# Minibinder variants against a Pseudomonadota conserved domain protein

The target is a conserved domain protein from Pseudomonadota, or possibly one domain of it.

Target sequence: MNQLERAKFLRANQTEADQQLWYHLRARRFMGLKFKRQKPIGSYIADFVCMEYGLVIEVDGGQHGGESDRRRDAWFREHGFTVLRFWNNEVLGETAAVLERIRVEILALSPGPSPASGRGEKNQEAMA

Starting binder: PPPPTRAGKEELLRLVAMMRRARRQGDEAAIRRTMRLLDEHDRRNPPLPDGDAESEERRRRLQ

Modelled complex:
């Protein structure tokens, strides 16, 4: 497969994964929360974001220089965001698990009073 | 009309910090107020058409 054909294949898979995840997040379908797609934040464009919880979701298509991803993630964290990162094949083949991981993270970010989160039902991340 | 993208980006980051602070404090009124400000910010700063530098950066990650 030449380089042009590989690039088209990778773009097609990323577009499909983005569309599949967006189908579940759009229109307040997921936990009643508002997600934005392709949202500019600083010098970056978040694949998906829930501004209410400061949660960024990135869907990756392949190997890339890890340095730029690390710098991007550090920048988001320094500016108050939590970053979840999924591979295209996880989104396409294990969508329910991806959604459950997002749900768990949002619940961990919920503003439940700490330490009044109860008998340790879930570790609330409000301690951070 | 002037392009407000730089000032809009800085305002967005301030609103994110406000939301983080409000959530840490459990201040529900501040959370609701900040959500309204975020909605207003989105109306004043609609996404640019495809082809801006930020959209091209994302597309370049696939090459």
């Amino acid at each position: 497969m030449n380089q042009l054909e590989r690039a088209k294949f990778l773009r097609a898979n990323q577009t499909e994964a983005d569309q599949q995840l967006w189908y579940h997040l759009r229109a307040r379908r997921f936990m009643g929360l508002k997600f934005k797609r392709q949202k500019p934040i600083g010098s970056y464009i978040a694949d998906f974001v829930c501004m209410e919880y400061g949660l960024v979701i990135e869907v990756d298509g392949g190997q890339h220089g890890g340095e730029s991803d690390r710098r991007r993630d550090a920048w988001f964290r320094e500016h108050g965001f939590t970053v979840l990162r999924f591979w295209n094949n996880e989104v396409l083949g294990e969508t329910a698990a991806v959604l459950e991981r997002i749900r768990v993270e949002i619940l961990a970010l919920s503003p439940g009073p700490s330490p009044a989160s109860g008998r340790g039902e879930k570790n609330q991340e409000a301690m951070a | 009309p002037p392009p407000p993208t730089r000032a809009g980006k800085e305002e967005l980051l301030r609103l994110v910090a406000m939301m983080r602070r409000a959530r840490r404090q459990g201040d529900e009124a501040a959370i609701r107020r900040t959500m309204r400000l975020l909605d207003e910010h989105d109306r004043r700063n609609p996404p640019l058409p495809d082809g801006d530098a930020e959209s091209e950066e994302r597309r370049r990650r696939l090459q």

Every structure and outcome below reflects a computed view of the interface rather than a laboratory measurement.

## The helical binding faces

The first variant makes the substitutions L12R and V16K in helix 1 of the starting binder, which serves as the parent. L12 rests against target K39, I41 and M51, and V16 against target F81. Predicted binding is diminished, so the parent stays. The variant has no reliable docked position, probably because positive charges suit neither a largely hydrophobic patch nor the lysine beside it.

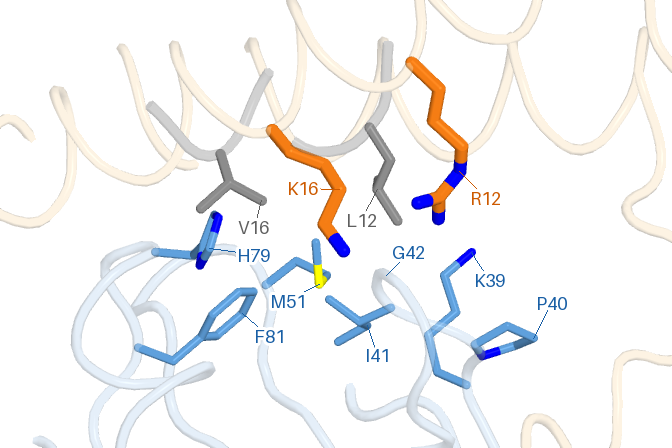
L12R and V16K overlaid on the parent's pose near target K39, I41, M51 and F81, with old side chains gray, new ones orange and target residues blue. Throughout, dashed lines are the polar contacts of just the one model drawn; a bond that most other predictions lack is treated as absent in the text.

Next come M35Y in helix 2 and S55F in helix 3. M35 lies against target E52, while S55 has no consistent partner. The computed call: worse. No trustworthy complex emerges. A rigid ring may fit poorly where flexible methionine sat, though the new phenylalanine could also be responsible.

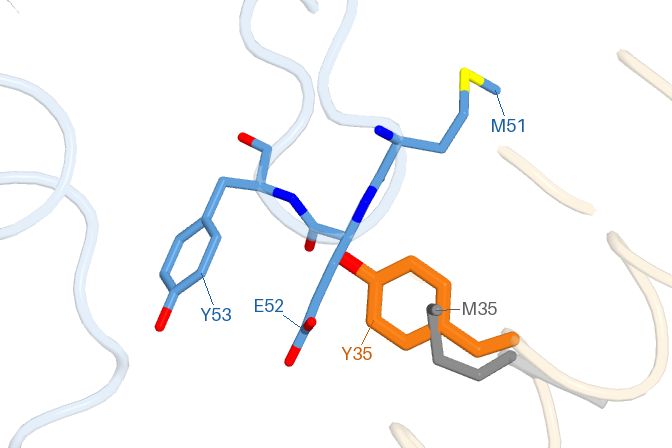
M35Y overlaid on the parent's pose, with target M51, E52 and Y53.

V16L enlarges the side chain on target F81, and L62S shrinks a helix 3 residue that leans on target R11. Set against the parent, this variant's predicted binding is inferior, and its placement is uncertain. Leucine keeps position 16 hydrophobic, so the cost may lie in its shape or in losing L62.

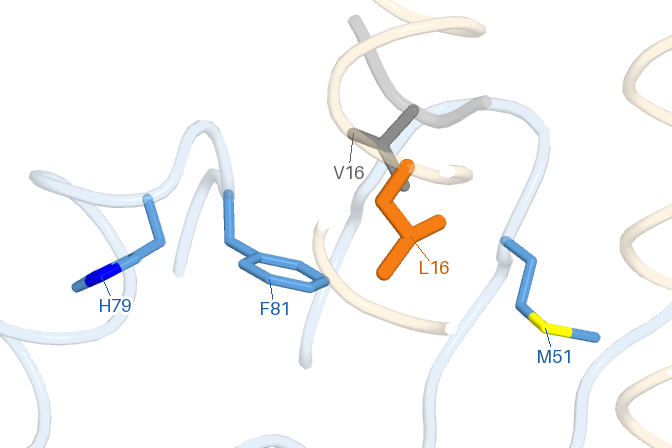
V16L beside target M51, H79 and F81.

R58V and R61L both change helix 3, where R58 grazes target D18 and Q38 and R61 forms a salt bridge with target D47. Applied to the parent, they disfavor modelled binding. The new contacts cannot be read with confidence, but leucine cannot make a salt bridge, which offers a plausible reason.

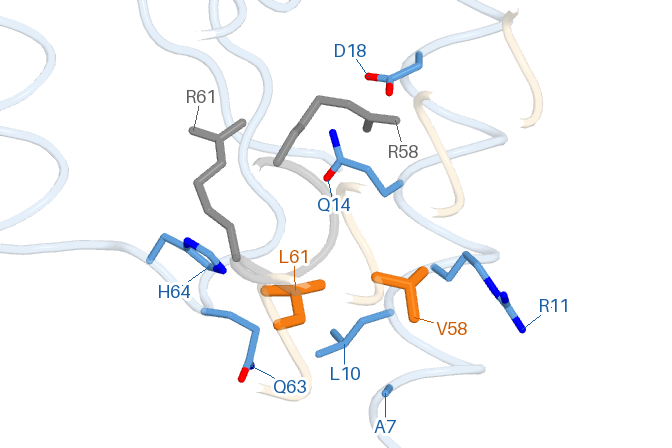
R61L and R58V near target R11, Q14 and D18.

V16A trims the residue on target F81, while M35W enlarges the one on target E52. The binder bearing both is predicted to underperform the parent and finds no definite seat. Alanine may leave a gap, or tryptophan may crowd its site. Both aromatics at position 35 accompany losses, though neither is tested alone.

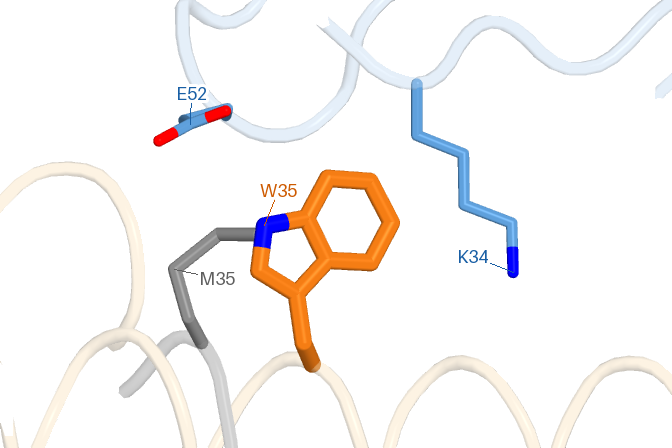
M35W beside target K34 and E52.

D50G changes a residue with no regular target contact in the loop between helices 2 and 3. It comes with R58L, at the arginine that brushes target D18 and Q38. Following these substitutions, the binder is expected to bind more weakly, and its pose is unresolved. Those light contacts explain little, although both variants with a hydrophobic residue at 58 fall behind.

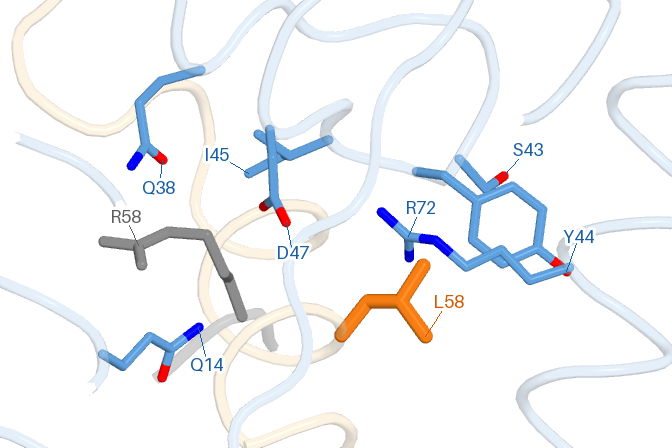
R58L overlaid on the parent's pose, with target Q14, Q38 and D47.

## Helix 1 and the acidic site on helix 2

Here K9E and D42T are examined. K9 only skims target G42, whereas binder D42 forms salt bridges with target K36 and K39. Computed binding is diminished, and the starting design remains the parent. With no dependable pose to inspect, the likeliest explanation is that neutral threonine cannot balance the target's lysines.

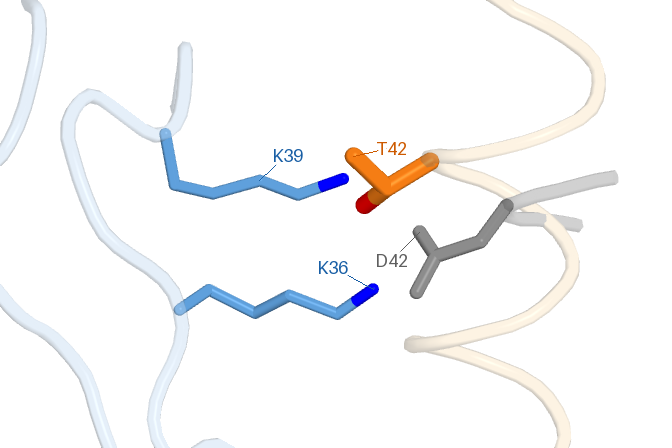
D42T overlaid on the parent's pose, with target K36 and K39.

R20A shortens a helix 1 arginine lying against target G80, and D52G replaces a loop aspartate that has no lasting contact. The predicted call: better, and both are carried forward in the new parent. The binder shifts, leaving A20 just within reach of target H79 and G80. G52 still has no steady partner, and L62 leaves target R11. Less bulk at 20 or a more pliable loop may let the binder settle differently, but their effects cannot be separated.

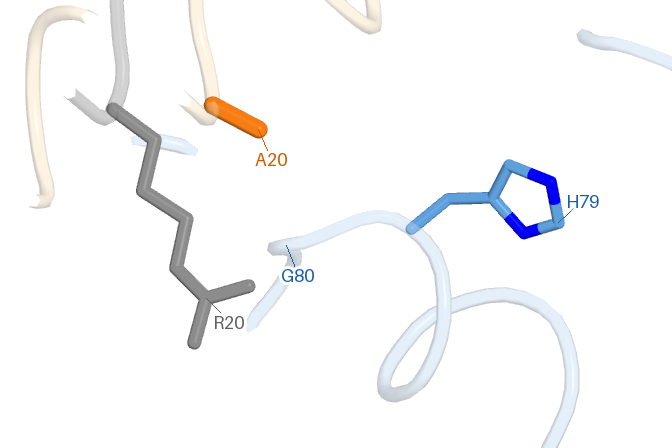
R20A beside target H79 and G80.

The next variant combines L13S with D42R. In this parent, L13 sits on target G42 and W75, and D42 still pairs with target K36 and K39. Compared with the parent, its predicted binding is far inferior, with no credible docking arrangement. Serine probably gives up hydrophobic contact with the tryptophan, while arginine would bring a repelling charge to the lysines.

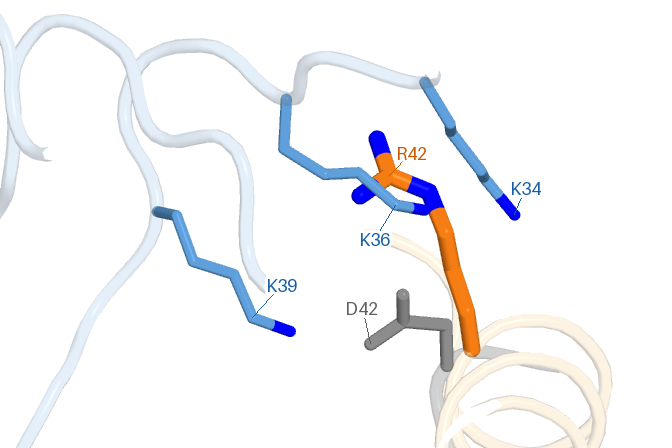
D42R overlaid on the parent's pose, with target K34, K36 and K39.

L12F and R23V both alter helix 1. L12 touches target K39 and I41, while R23 lies along target Y53 and hydrogen-bonds to the backbone of target G80. Together they strongly disfavor predicted binding, and the complex is poorly defined. Valine has neither arginine's reach nor its hydrogen-bonding tip, and phenylalanine may be too bulky at 12.

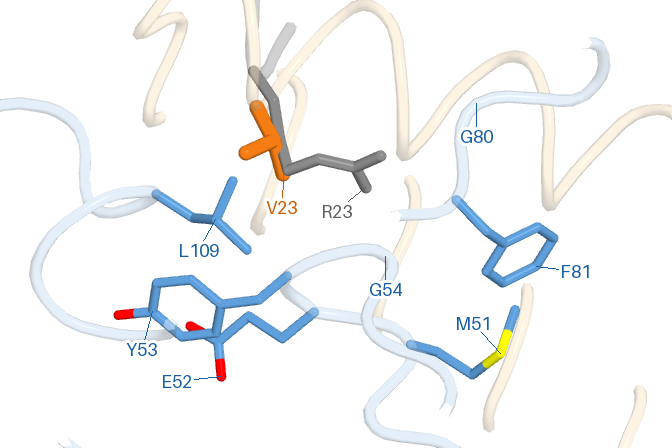
R23V near target E52, Y53 and G80.

E28I changes a helix 2 residue without a steady partner, and D42A removes the carboxylate facing target K36 and K39. This binder underperforms the parent by a wide computed margin and cannot be placed reliably. The missing salt bridges are the natural suspect: threonine, arginine and alanine at 42 all accompany losses, albeit always with another substitution.

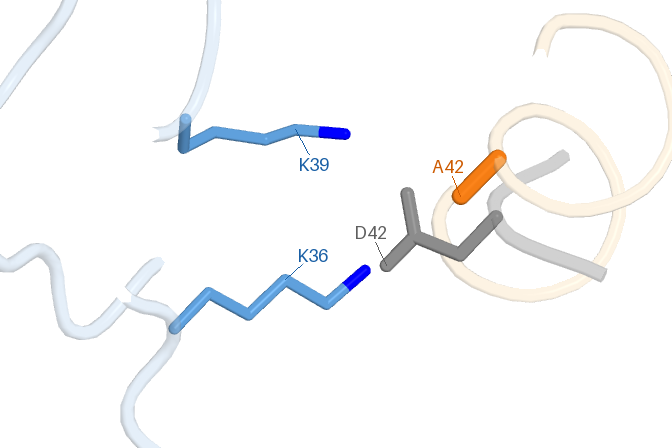
D42A beside target K36 and K39.

L13T puts a smaller, more polar residue where leucine meets target G42 and W75. A20Q lengthens the side chain that grazes target H79 and G80. With both, the binder is expected to bind far more weakly, and no clear pose results. Threonine may cover the tryptophan poorly, and glutamine may restore unhelpful bulk at 20. The parent is retained.

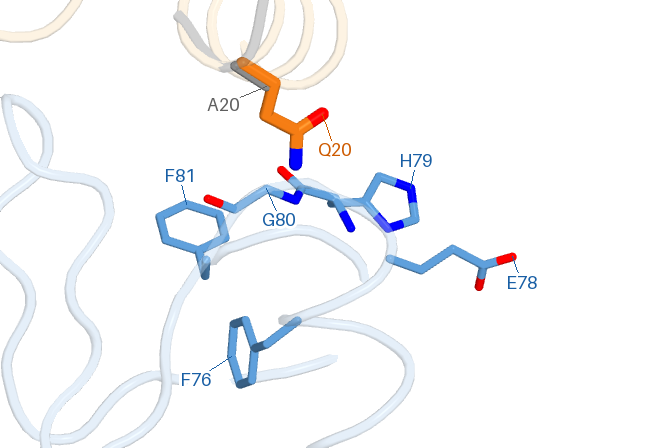
A20Q overlaid on the parent's pose, with target H79, G80 and F81.

## The loop and the surrounding helical contacts

Here the loop substitutions P47A and D50G are examined, at positions with no consistent target contact. Predicted binding is enhanced, and both join the parent. The pose moves, bringing G50 lightly against target R37 and Q38, while A47 gains no steady partner. A less constrained loop may approach the target more easily. D50G also appeared in a losing variant with R58L, so that loss may reflect its companion or the different parent.

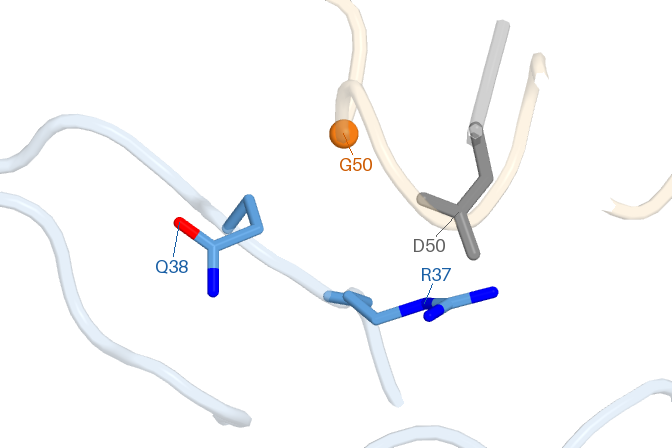
D50G near target R37 and Q38, with the previous binder overlaid on the new pose.

L12G removes the side chain resting on target K39 and I41, and V16F puts a ring where valine meets target F81. The modelled call: far worse. The binding geometry is uncertain, but glycine probably costs both packing and helix stability, and phenylalanine may overfill its site. No variant that replaces V16, whether with a smaller, larger or charged residue, matches its parent.

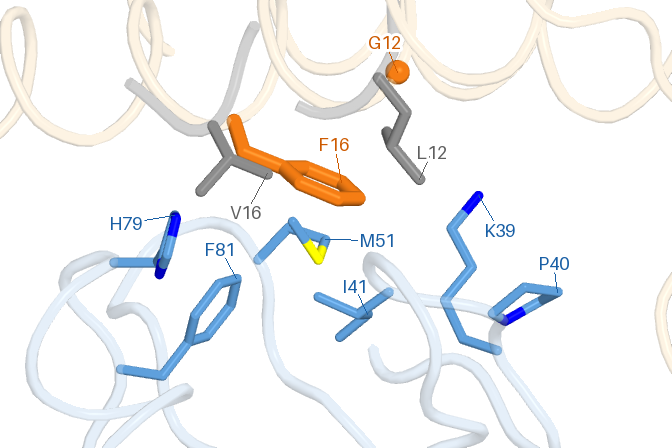
V16F and L12G near target K39, I41, M51 and F81.

L13T returns, now with A53Q in helix 3. L13 contacts target G42 and W75, and A53 brushes target W22. Set against the parent, the variant is far inferior in predicted binding and lacks a convincing pose. Every variant with a small polar residue at 13 drops sharply, whatever its companion, which suggests that leucine's hydrophobic bulk matters.

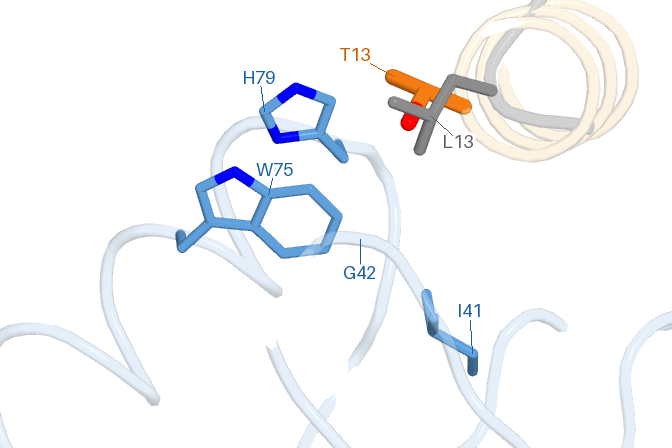
L13T near target G42, W75 and H79.

R23Y is paired with the loop substitution L48M. R23 now hydrogen-bonds to the backbone of target E52 and L109 and lies against target E52 and Y53, while L48 rests on target P40. Applied to the parent, the pair heavily disfavors computed binding, leaving no contacts that can be trusted. Tyrosine probably cannot reproduce arginine's hydrogen-bond geometry, and methionine may fit the proline less well.

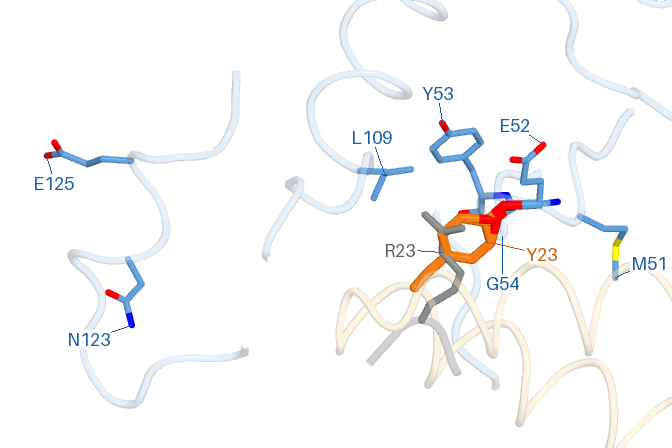
R23Y near target E52, Y53 and L109.

R24E reverses a helix 1 charge that has no regular target partner, and P49A replaces a loop proline that skims target Q38. The binder bearing them is predicted to outperform the parent by a large margin and becomes the new parent.

In the shifted pose, A49 makes a backbone hydrogen bond to target K36, L48 gains one to target K39, and G51 pairs backbone to backbone with target R37. L12 loses its contact with target I41, and E24 stays unengaged. Proline restricts the backbone and lacks an amide hydrogen, so replacing it plausibly lets the loop lie along the target's strand. A longer-range benefit from R24E, near a target surface rich in basic residues, is also possible.

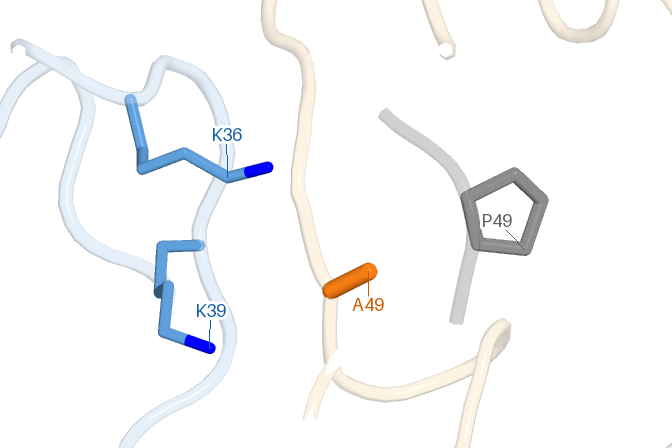
P49A near target K36 and K39, with the previous binder overlaid on the new pose.

R23L and A47V follow. R23 here hydrogen-bonds to the backbone of target M51 and G80 and leans on target Y53, while A47 lightly touches target P40. After these substitutions, the binder is expected to bind far more weakly, so neither is kept. Its position is unresolved. Like valine and tyrosine, leucine probably fails to replace arginine's hydrogen bonds, although a branched residue at 47 could also disturb the loop.

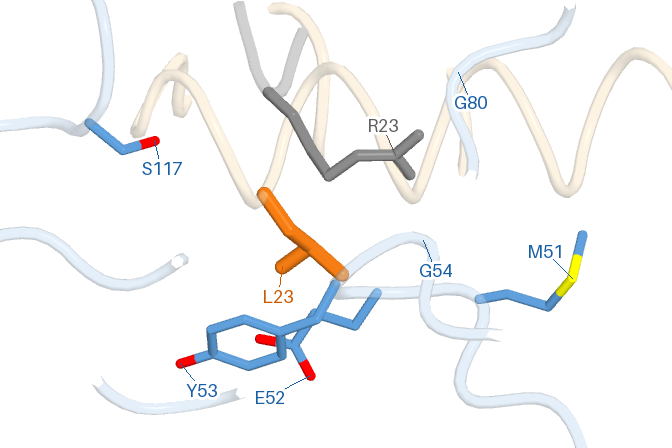
R23L overlaid on the parent's pose, with target M51, Y53 and G80.

Here Q25V and E56H are examined. Q25 in helix 1 has no steady contact, whereas E56 in helix 3 hydrogen-bonds to target W22 and forms a salt bridge with target R37. Predicted binding is essentially unaffected, and the parent stays. V25 remains unengaged, but the binder shifts and H56 hydrogen-bonds to target Q19. R58 now rests on target Q14, forms a salt bridge with target D47 and hydrogen-bonds to the backbone of target V59. These gains may offset the lost glutamate contacts.

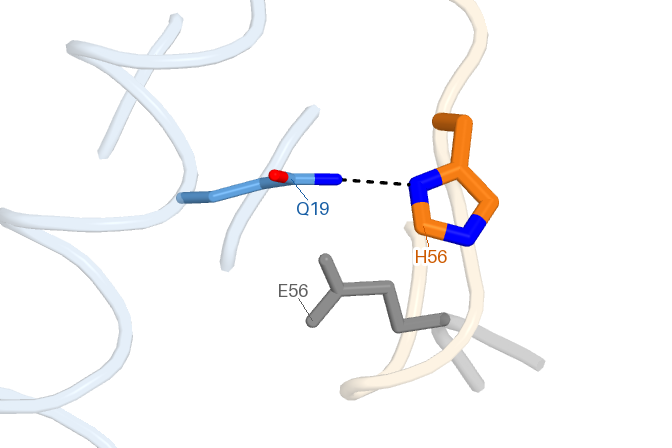
E56H beside target Q19, with the parent overlaid on the variant's pose.

## The interface as a whole

The best design carries R20A, R24E, P47A, P49A, D50G and D52G. Its predicted binding is far better than that of the start, and its interface is modelled with confidence.

Final binder: PPPPTRAGKEELLRLVAMMARAREQGDEAAIRRTMRLLDEHDRRNPALAGGGAESEERRRRLQ

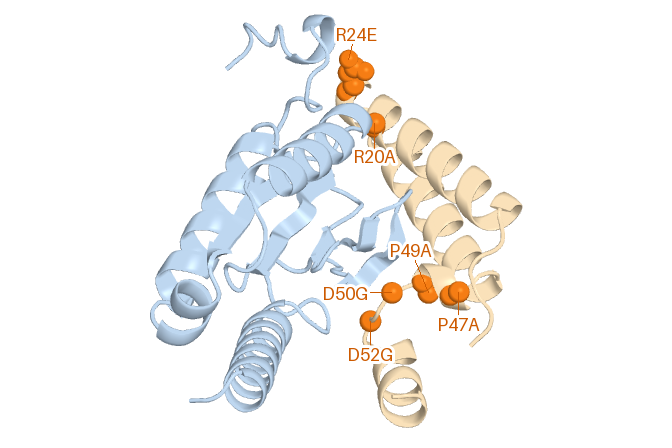
The final complex, with the target pale blue, the binder pale orange and side chains that differ from the start as orange spheres.

Because the substitutions come in pairs, preferences at single positions are inferences. On helix 1, the predictions favor medium-sized aliphatic side chains: L12 on target K39, L13 on target W75 and V16 on target F81. They also favor arginine at 23, which lies on target Y53 while reaching the backbone of target M51 and G80, and perhaps a small residue at 20.

On helix 2, they favor an acid at 42, facing target K36 and K39. The modelled interface also pairs D39 with target K34 and sets I31, M35 and L38 against the target's M51 and E52 patch, although positions 31, 38 and 39 are never varied.

In the loop, the predictions favor small, non-proline residues around L48, which rests on target P40, so that the backbone can hydrogen-bond along target K36 to K39. Helix 3 appears more adaptable, since the contacts of E56 with target W22 and R37 can be traded for others.

The changes to avoid, by these predictions, are charge or altered size at 12 and 16, small polar residues at 13, and the loss of R23 or D42. On weaker evidence, the same goes for aromatics at 35 and hydrophobic replacements for the arginines at 58 and 61.